Client: The target is a HigA family addiction module antidote protein from Mycobacteriales: MATSGTREPIHPGFVLRTEFLEPLGITAYALGRAIGVDLRRVYAIVKEERTISVDTGLRLSRALGVDQMYWINLQARYDAQVAAEELTDELNSIECLIAK

The starting nanobody is: QVQLVESGGGLVQAGGSLRLSCAASGIEFSGALMAWYRQDPGKQRALVARITSAGYTEYDDSVKGRFTISRDNAKNTVHLQMNSLKPEDTAVYYCNAYVFMTQQEYWGQGTQVTVSS

Structure prediction before any mutation:
Amino acid sequence: MATSGTREPIHPGFVLRTEFLEPLGITAYALGRAIGVDLRRVYAIVKEERTISVDTGLRLSRALGVDQMYWINLQARYDAQVAAEELTDELNSIECLIAK
Amino acid sequence: QVQLVESGGGLVQAGGSLRLSCAASGIEFSGALMAWYRQDPGKQRALVARITSAGYTEYDDSVKGRFTISRDNAKNTVHLQMNSLKPEDTAVYYCNAYVFMTQQEYWGQGTQVTVSS
């Protein structure tokens, strides 16, 4: 399993826009219609301004032919990376309770 | 197994050029976001340039116009052409791959670039 090297977190909206919608010629409008999600929410995700909820992630996975956990995992990794950077000192102060 | 191997680093005078190369094996290269990061002593790695599987590029502002990222999907390589080098460009440069379909991220071992004044 790979771990992120940290730096530039990859927002799921970046992946959606640059690796799916743009290469396939799918507009945000067409995507919103296909998955039953409000167009403003789709635009906000594509602009990297909004998270992908579990519900939206499942709909995206179905529409784009990827594993049902694809968008959910991508969002979770992004959120964890952002949070870890903000919490670095606090996390470093936590003593591991598991002796090895 | 997955390997990213950087080459092309070295010592160069300010104003000079270097071409970094990264050879990838063991991954679906044509479906990967490829990137170059740099690491200054005591700092976290910072994005320098990235190139999507579709060929779209993004650059850190400090290198725009001087550096060019490119990829050769037939040879599974990504390159960073570094022109008009400055002493501030001195760092260890790392190749990074993010494979979209597996959501796996990989790092190379790094190559030193040193720019003398």

Consultant: All the structures and effects we discuss are computed predictions about the binding interface, not measurements.

Client: Numbering sequentially along each chain, should L33->I in the nanobody's CDR1 be considered a predicted downgrade?

Consultant: Yes, a downgrade. Isoleucine keeps the hydrophobic character but branches closer to the backbone. Neither this candidate nor the starting design settles reliably on the target, so contacts cannot explain the difference.

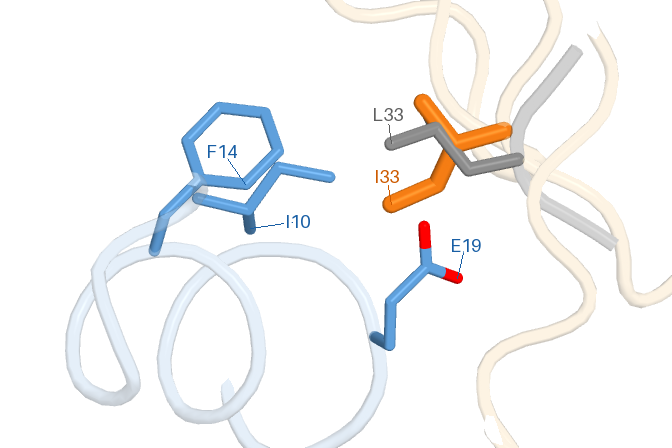
L33->I near target I10, F14 and E19, with the old side chain gray, the new one orange and target residues blue. The close-ups each come from a single predicted structure, whose polar contacts are dashed; the discussion ignores those that don't recur across predictions.

Client: Does Q103->W in CDR3 sacrifice predicted binding strength?

Consultant: Yes, predicted strength is sacrificed. A flexible amide becomes a bulky aromatic group, but with the binding mode uncertain before and after, the cause is unclear. The starting design remains the baseline.

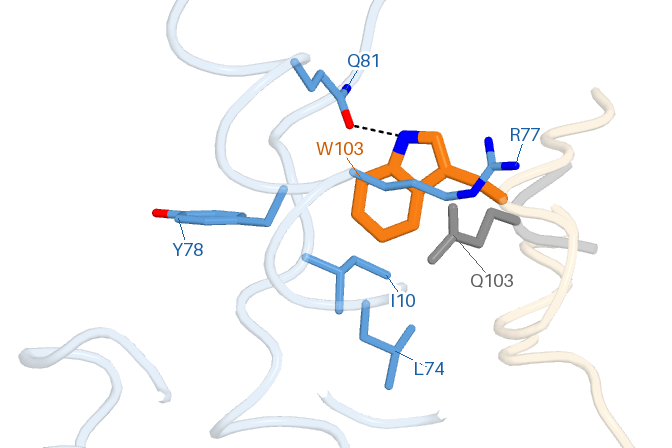
Q103->W near target L74, R77 and Y78, with the old binder laid onto the new pose.

Client: Will the target be bound less tightly in the model after R50->Y in CDR2?

Consultant: No, about equally tightly. Trading a positive charge for an aromatic ring leaves the placement just as uncertain, and the baseline keeps R50.

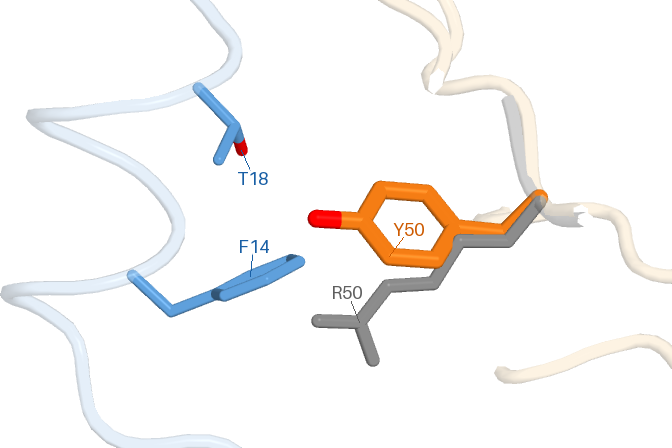
R50->Y near target F14 and T18, with the old binder laid onto the new pose.

Client: Assume Q103->M is introduced. Is binding predicted to drop?

Consultant: No, it's predicted to stay about level. This candidate does find a credible pose, in which methionine lies against target Y70, N73, L74 and R77 and its backbone hydrogen-bonds to R77. That brings no clear advantage, so Q103 stays.

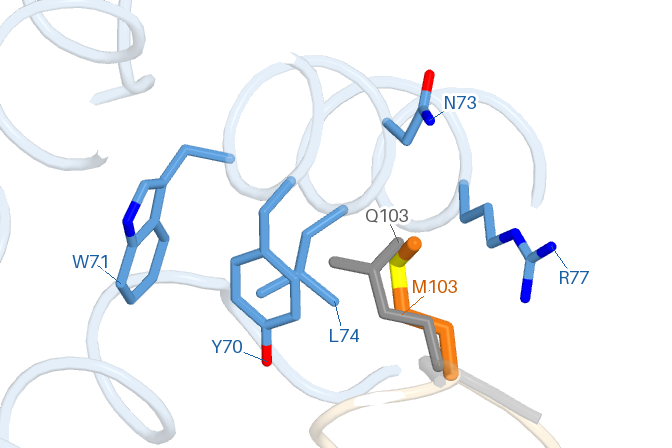
Q103->M with target Y70, N73, L74 and R77.

Client: Does F100->V in CDR3 leave the predicted affinity intact?

Consultant: It actually increases. Where the phenylalanine version has no dependable placement, V100 rests against target E19 and F20, and its backbone hydrogen-bonds to Y70. A compact side chain may let the loop seat between these helical parts of the target. This candidate becomes the baseline.

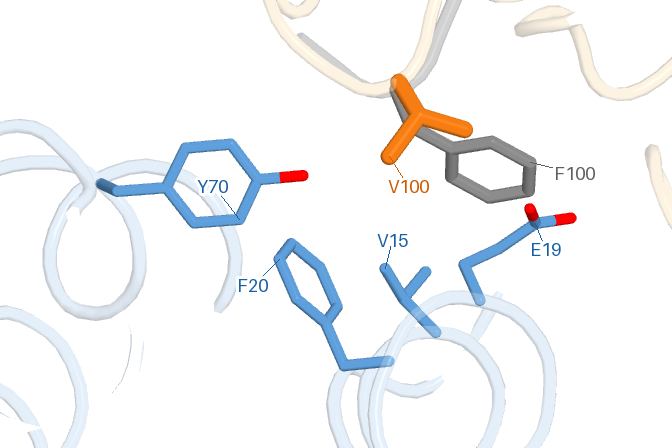
F100->V with target V15, E19, F20 and Y70.

Client: With V100 in place, should Q103->W count as a predicted downgrade?

Consultant: Yes, a downgrade. In the baseline, Q103 touches target Y70 and hydrogen-bonds to its backbone. With tryptophan, the model no longer places the nanobody reliably. The large, rigid ring probably cannot reproduce the amide's fit.

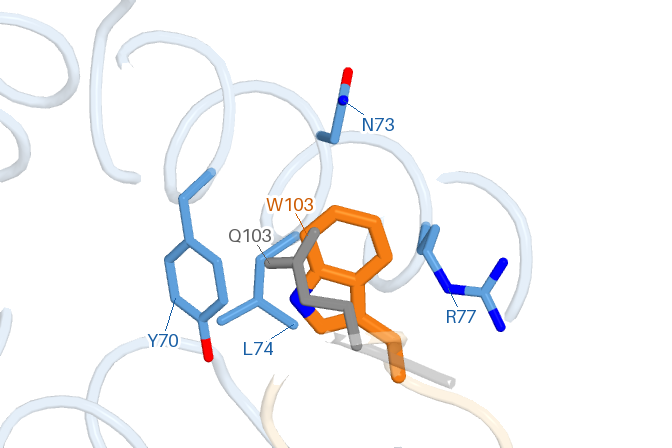
Q103->W with target Y70, N73, L74 and R77.

Client: Does Q103->K sacrifice modelled binding strength?

Consultant: Yes, a great deal of it. Glutamine's contacts with Y70 give way to an uncertain pose. Lysine can donate hydrogen bonds too, but it may be bringing a positive charge too close to target R77 and the hydrophobic L74.

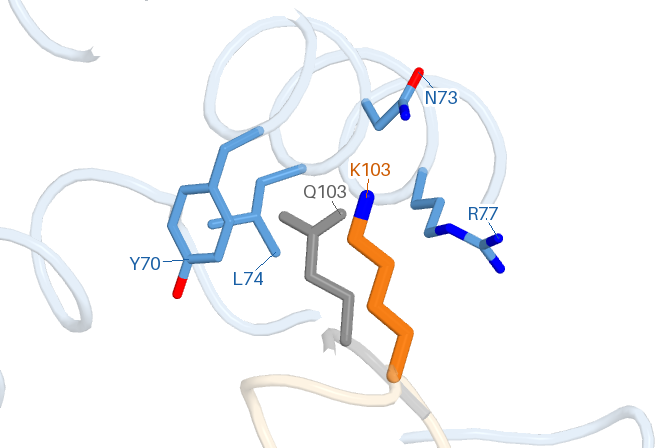
Q103->K with target Y70, N73, L74 and R77.

Client: Is the target expected to be bound less tightly after S53->D in CDR2?

Consultant: Yes, far less tightly. The nanobody's S53 hydrogen-bonds to target E19 through both its backbone and its hydroxyl, and the candidate has no trustworthy pose. Aspartate likely hurts by replacing a hydrogen-bond donor with a negative charge facing another negative charge.

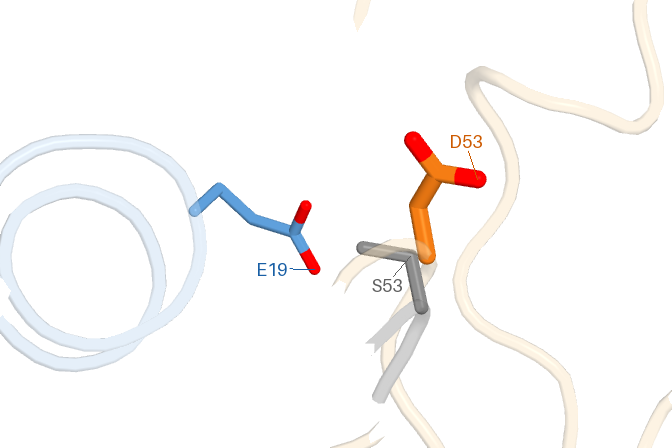
S53->D with target E19.

Client: Assume V100->I is introduced. Is binding predicted to drop?

Consultant: Yes, it's predicted to drop. Valine sits against target E19 and F20 with its backbone bonded to Y70, while isoleucine leaves the binding mode unresolved. Since phenylalanine also fares worse than valine, space here seems tight even for one extra carbon. V100 stays.

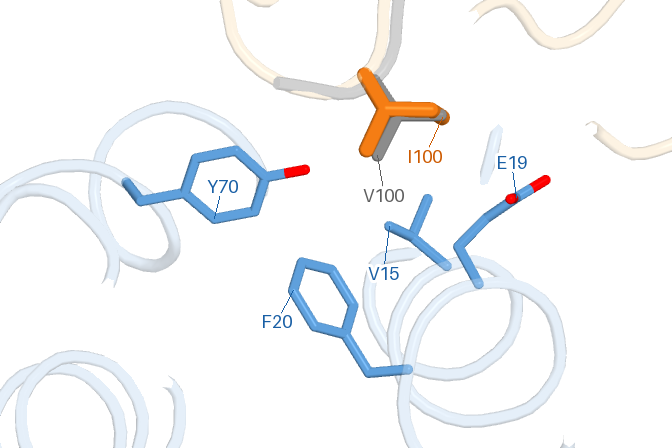
V100->I with target V15, E19, F20 and Y70.

Client: Does Y56->T in CDR2 leave the computed affinity intact?

Consultant: It actually rises. The tyrosine only grazes target T18, and threonine makes no consistent contact with the target. Elsewhere, the nanobody's M101 loses touch with target V66. These contacts don't explain the gain, but the candidate becomes the baseline.

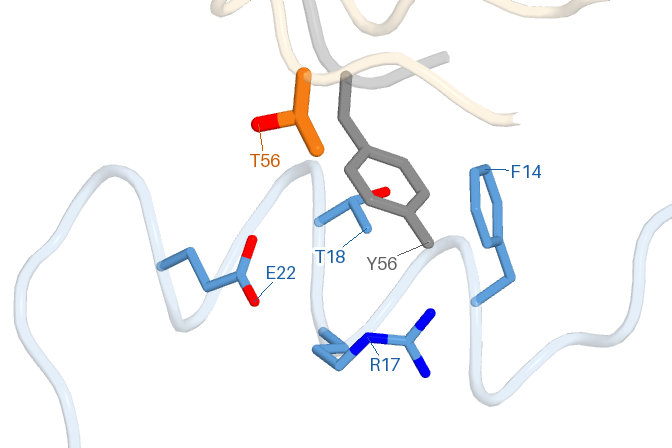
Y56->T with target F14, R17, T18 and E22.

Client: Should Q103->L be considered a predicted downgrade from this baseline?

Consultant: Yes, a downgrade. Leucine keeps the contact with target Y70 and the backbone hydrogen bond to R77 that glutamine makes in this baseline. It also reaches L74, and the nanobody's Y37 gains contact with target R7. But it cannot hydrogen-bond to the backbone of Y70, which appears to be worth more here than the added packing.

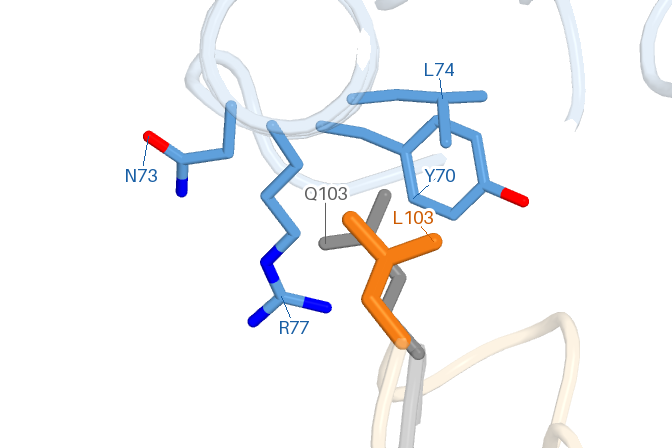
Q103->L with target Y70, N73, L74 and R77.

Client: Does Q103->D sacrifice predicted strength?

Consultant: Yes, heavily. Glutamine's contacts with target Y70 and R77 are replaced by an unreliable placement. Although R77 might seem a good partner for an acid, aspartate is shorter and cannot donate a hydrogen bond to a backbone carbonyl. Together with lysine, this suggests that neither charge suits the site.

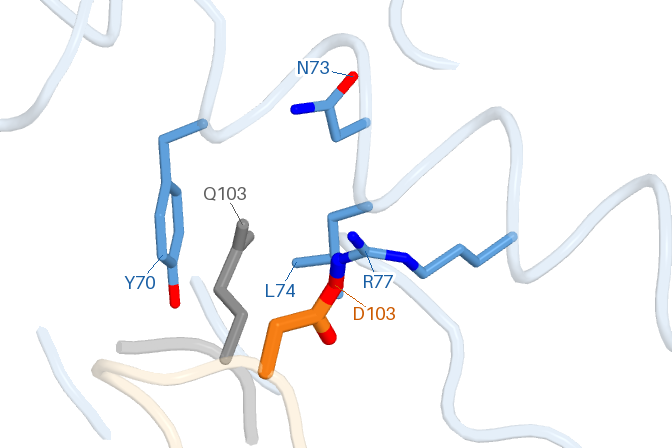
Q103->D with target Y70, N73, L74 and R77.

Client: Now that T56 is present, will the modelled binding be less tight after S53->D?

Consultant: Yes, much less tight again. Serine still holds target E19 through backbone and side chain, and aspartate again leaves no convincing pose. The repeat supports the idea of repulsion from E19.

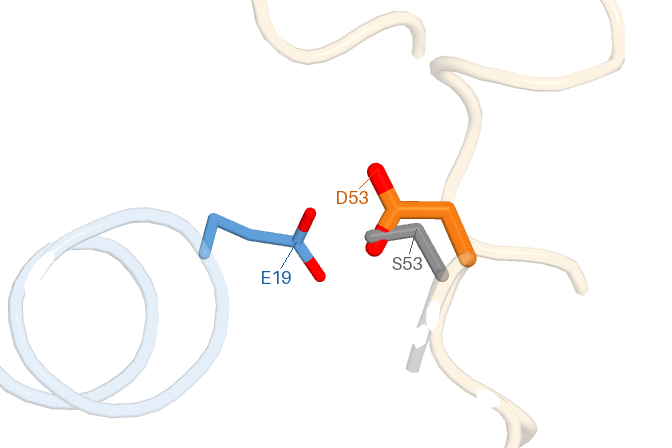
S53->D in the T56 design, with target E19.

Client: Assume Y98->F is introduced in CDR3. Is binding predicted to drop?

Consultant: No, it's predicted to rise sharply. Tyrosine contacts only target I10, whereas phenylalanine lies against I10, L74 and R77, and the nanobody's Q103 gains contact with L74 too. Removing the hydroxyl probably lets the ring settle between the I10 loop and that helix without burying a polar group. This is the new baseline.

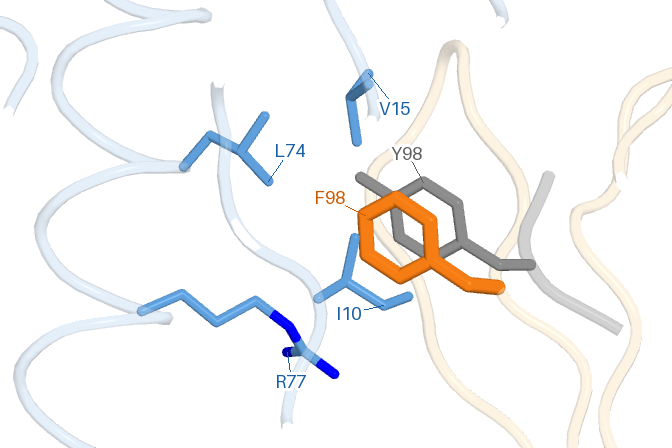
Y98->F with target I10, V15, L74 and R77.

Client: Does L33->D leave the predicted affinity intact?

Consultant: No, it drops steeply. In the baseline, L33 nestles against target I10, F14 and E19, but the aspartate candidate has no dependable pose. A carboxylate is likely a poor match both for the hydrophobic I10 and F14 and for the acidic E19.

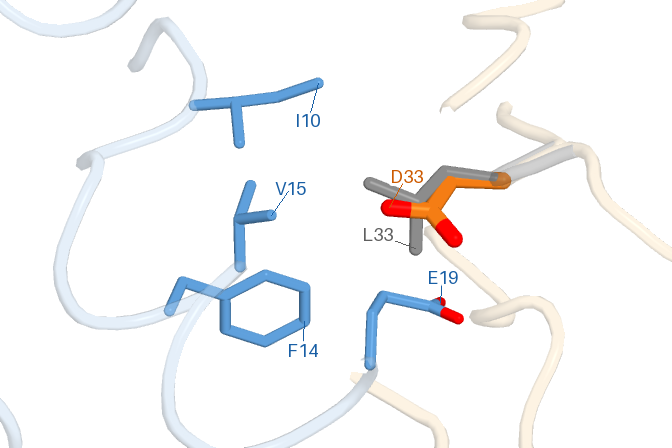
L33->D with target I10, F14, V15 and E19, the variant laid onto the earlier design's pose.

Client: Should F98->T be considered a downgrade in the predictions?

Consultant: Yes, a large one. Threonine keeps a contact with target I10 but not with L74 or R77, and the nanobody adopts a different pose. A small polar side chain seems unable to span the surface that phenylalanine covers, so F98 stays.

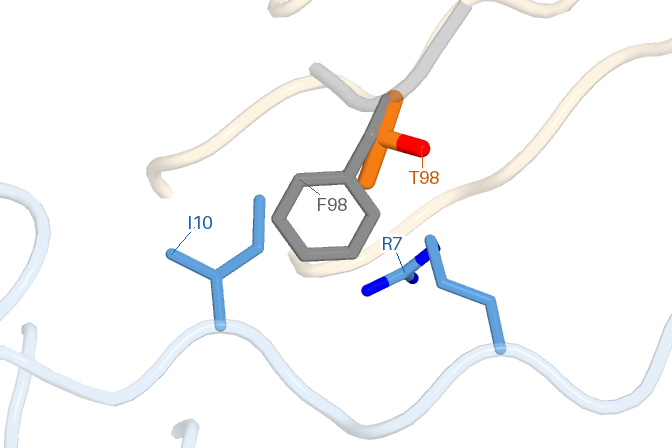
F98->T with target R7 and I10, the old binder laid onto the new pose.

Client: Do T52->A and S53->T together, both in CDR2, sacrifice predicted binding strength?

Consultant: No, predicted strength improves. A52 keeps the contact with target F14 and gives up the one with T18. T53 preserves serine's hydrogen bonds to E19 and also packs against it, plausibly through its added methyl group.

Elsewhere, the nanobody's L47 gains a backbone-to-backbone hydrogen bond with target R7, its R50 meets I10, and its T56 meets T18. The mutations arrive together, so neither can be credited alone, and both enter the baseline.

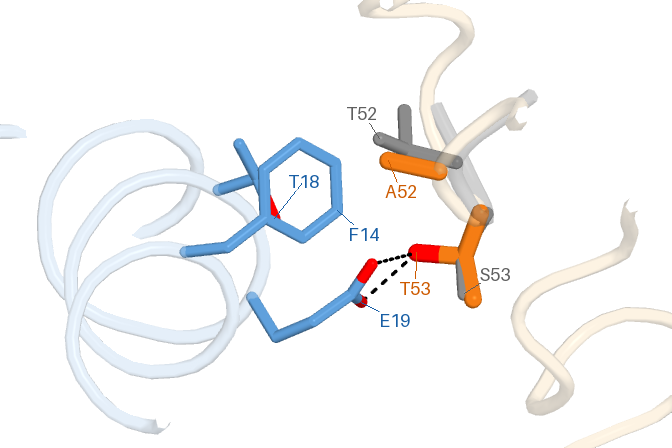
T52->A and S53->T with target F14, T18 and E19.

Client: Is the target predicted to be bound less tightly after L33->H?

Consultant: Yes, less tightly. Histidine still touches target F14 and E19, adds V15 and hydrogen-bonds to E19, but it loses leucine's contact with I10. The nanobody's Q44 also loses its hydrogen bond to the backbone of target E85. With isoleucine and aspartate faring worse too, this site seems to favor leucine's particular shape as well as its hydrophobicity.

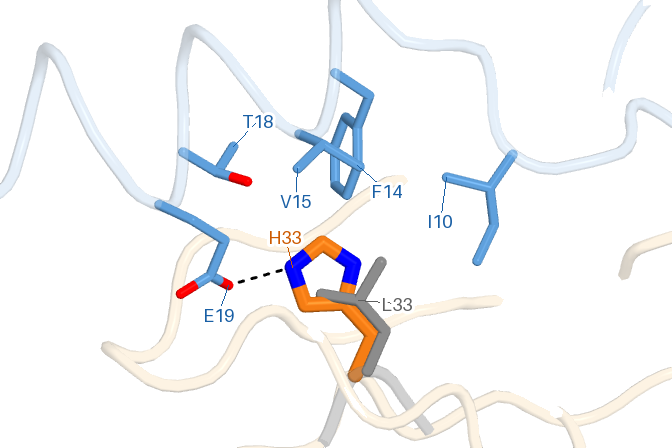
L33->H with target I10, F14, V15, T18 and E19.

Client: Which design is best overall?

Consultant: The one carrying T52->A, S53->T, Y56->T, Y98->F and F100->V. It is predicted to bind far better than the start, with a confidently modelled interface. Its sequence is: QVQLVESGGGLVQAGGSLRLSCAASGIEFSGALMAWYRQDPGKQRALVARIATAGTTEYDDSVKGRFTISRDNAKNTVHLQMNSLKPEDTAVYYCNAFVVMTQQEYWGQGTQVTVSS

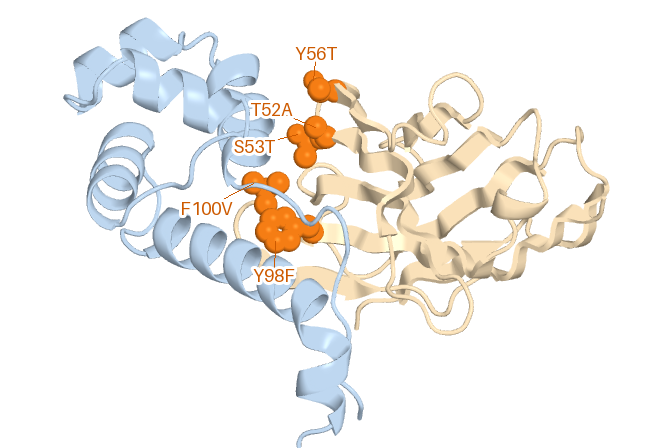
The whole final complex, with the target pale blue, the binder pale orange and the side chains that differ from the start as orange spheres.

Client: What does this target want from a binder?

Consultant: The predictions favor a well-fitted hydrophobic center with neutral hydrogen-bond donors beside it. On the nanobody, that means leucine at 33 against target I10 and F14, phenylalanine at 98 reaching from I10 to L74 and R77, and a compact valine at 100 beside E19. Position 53 favors a small hydroxyl side chain for target E19, with threonine doing well alongside alanine at 52. Position 103 favors glutamine, which bonds to the backbone of Y70. Threonine is preferred to tyrosine at 56, where in the final model it touches target T18 and hydrogen-bonds to E22.

Other contacts support that model, though no mutation probes them. The backbones of framework R45 and L47 pair with target R7, framework Q44 hydrogen-bonds to E85 and T88, and CDR3's E105 forms a salt bridge with R77.

The predictions argue against acids at 33 and 53, near target E19, and against either charge, tryptophan or leucine at 103. They also disfavor larger side chains at 100, and a hydroxyl on the ring or a small polar replacement at 98.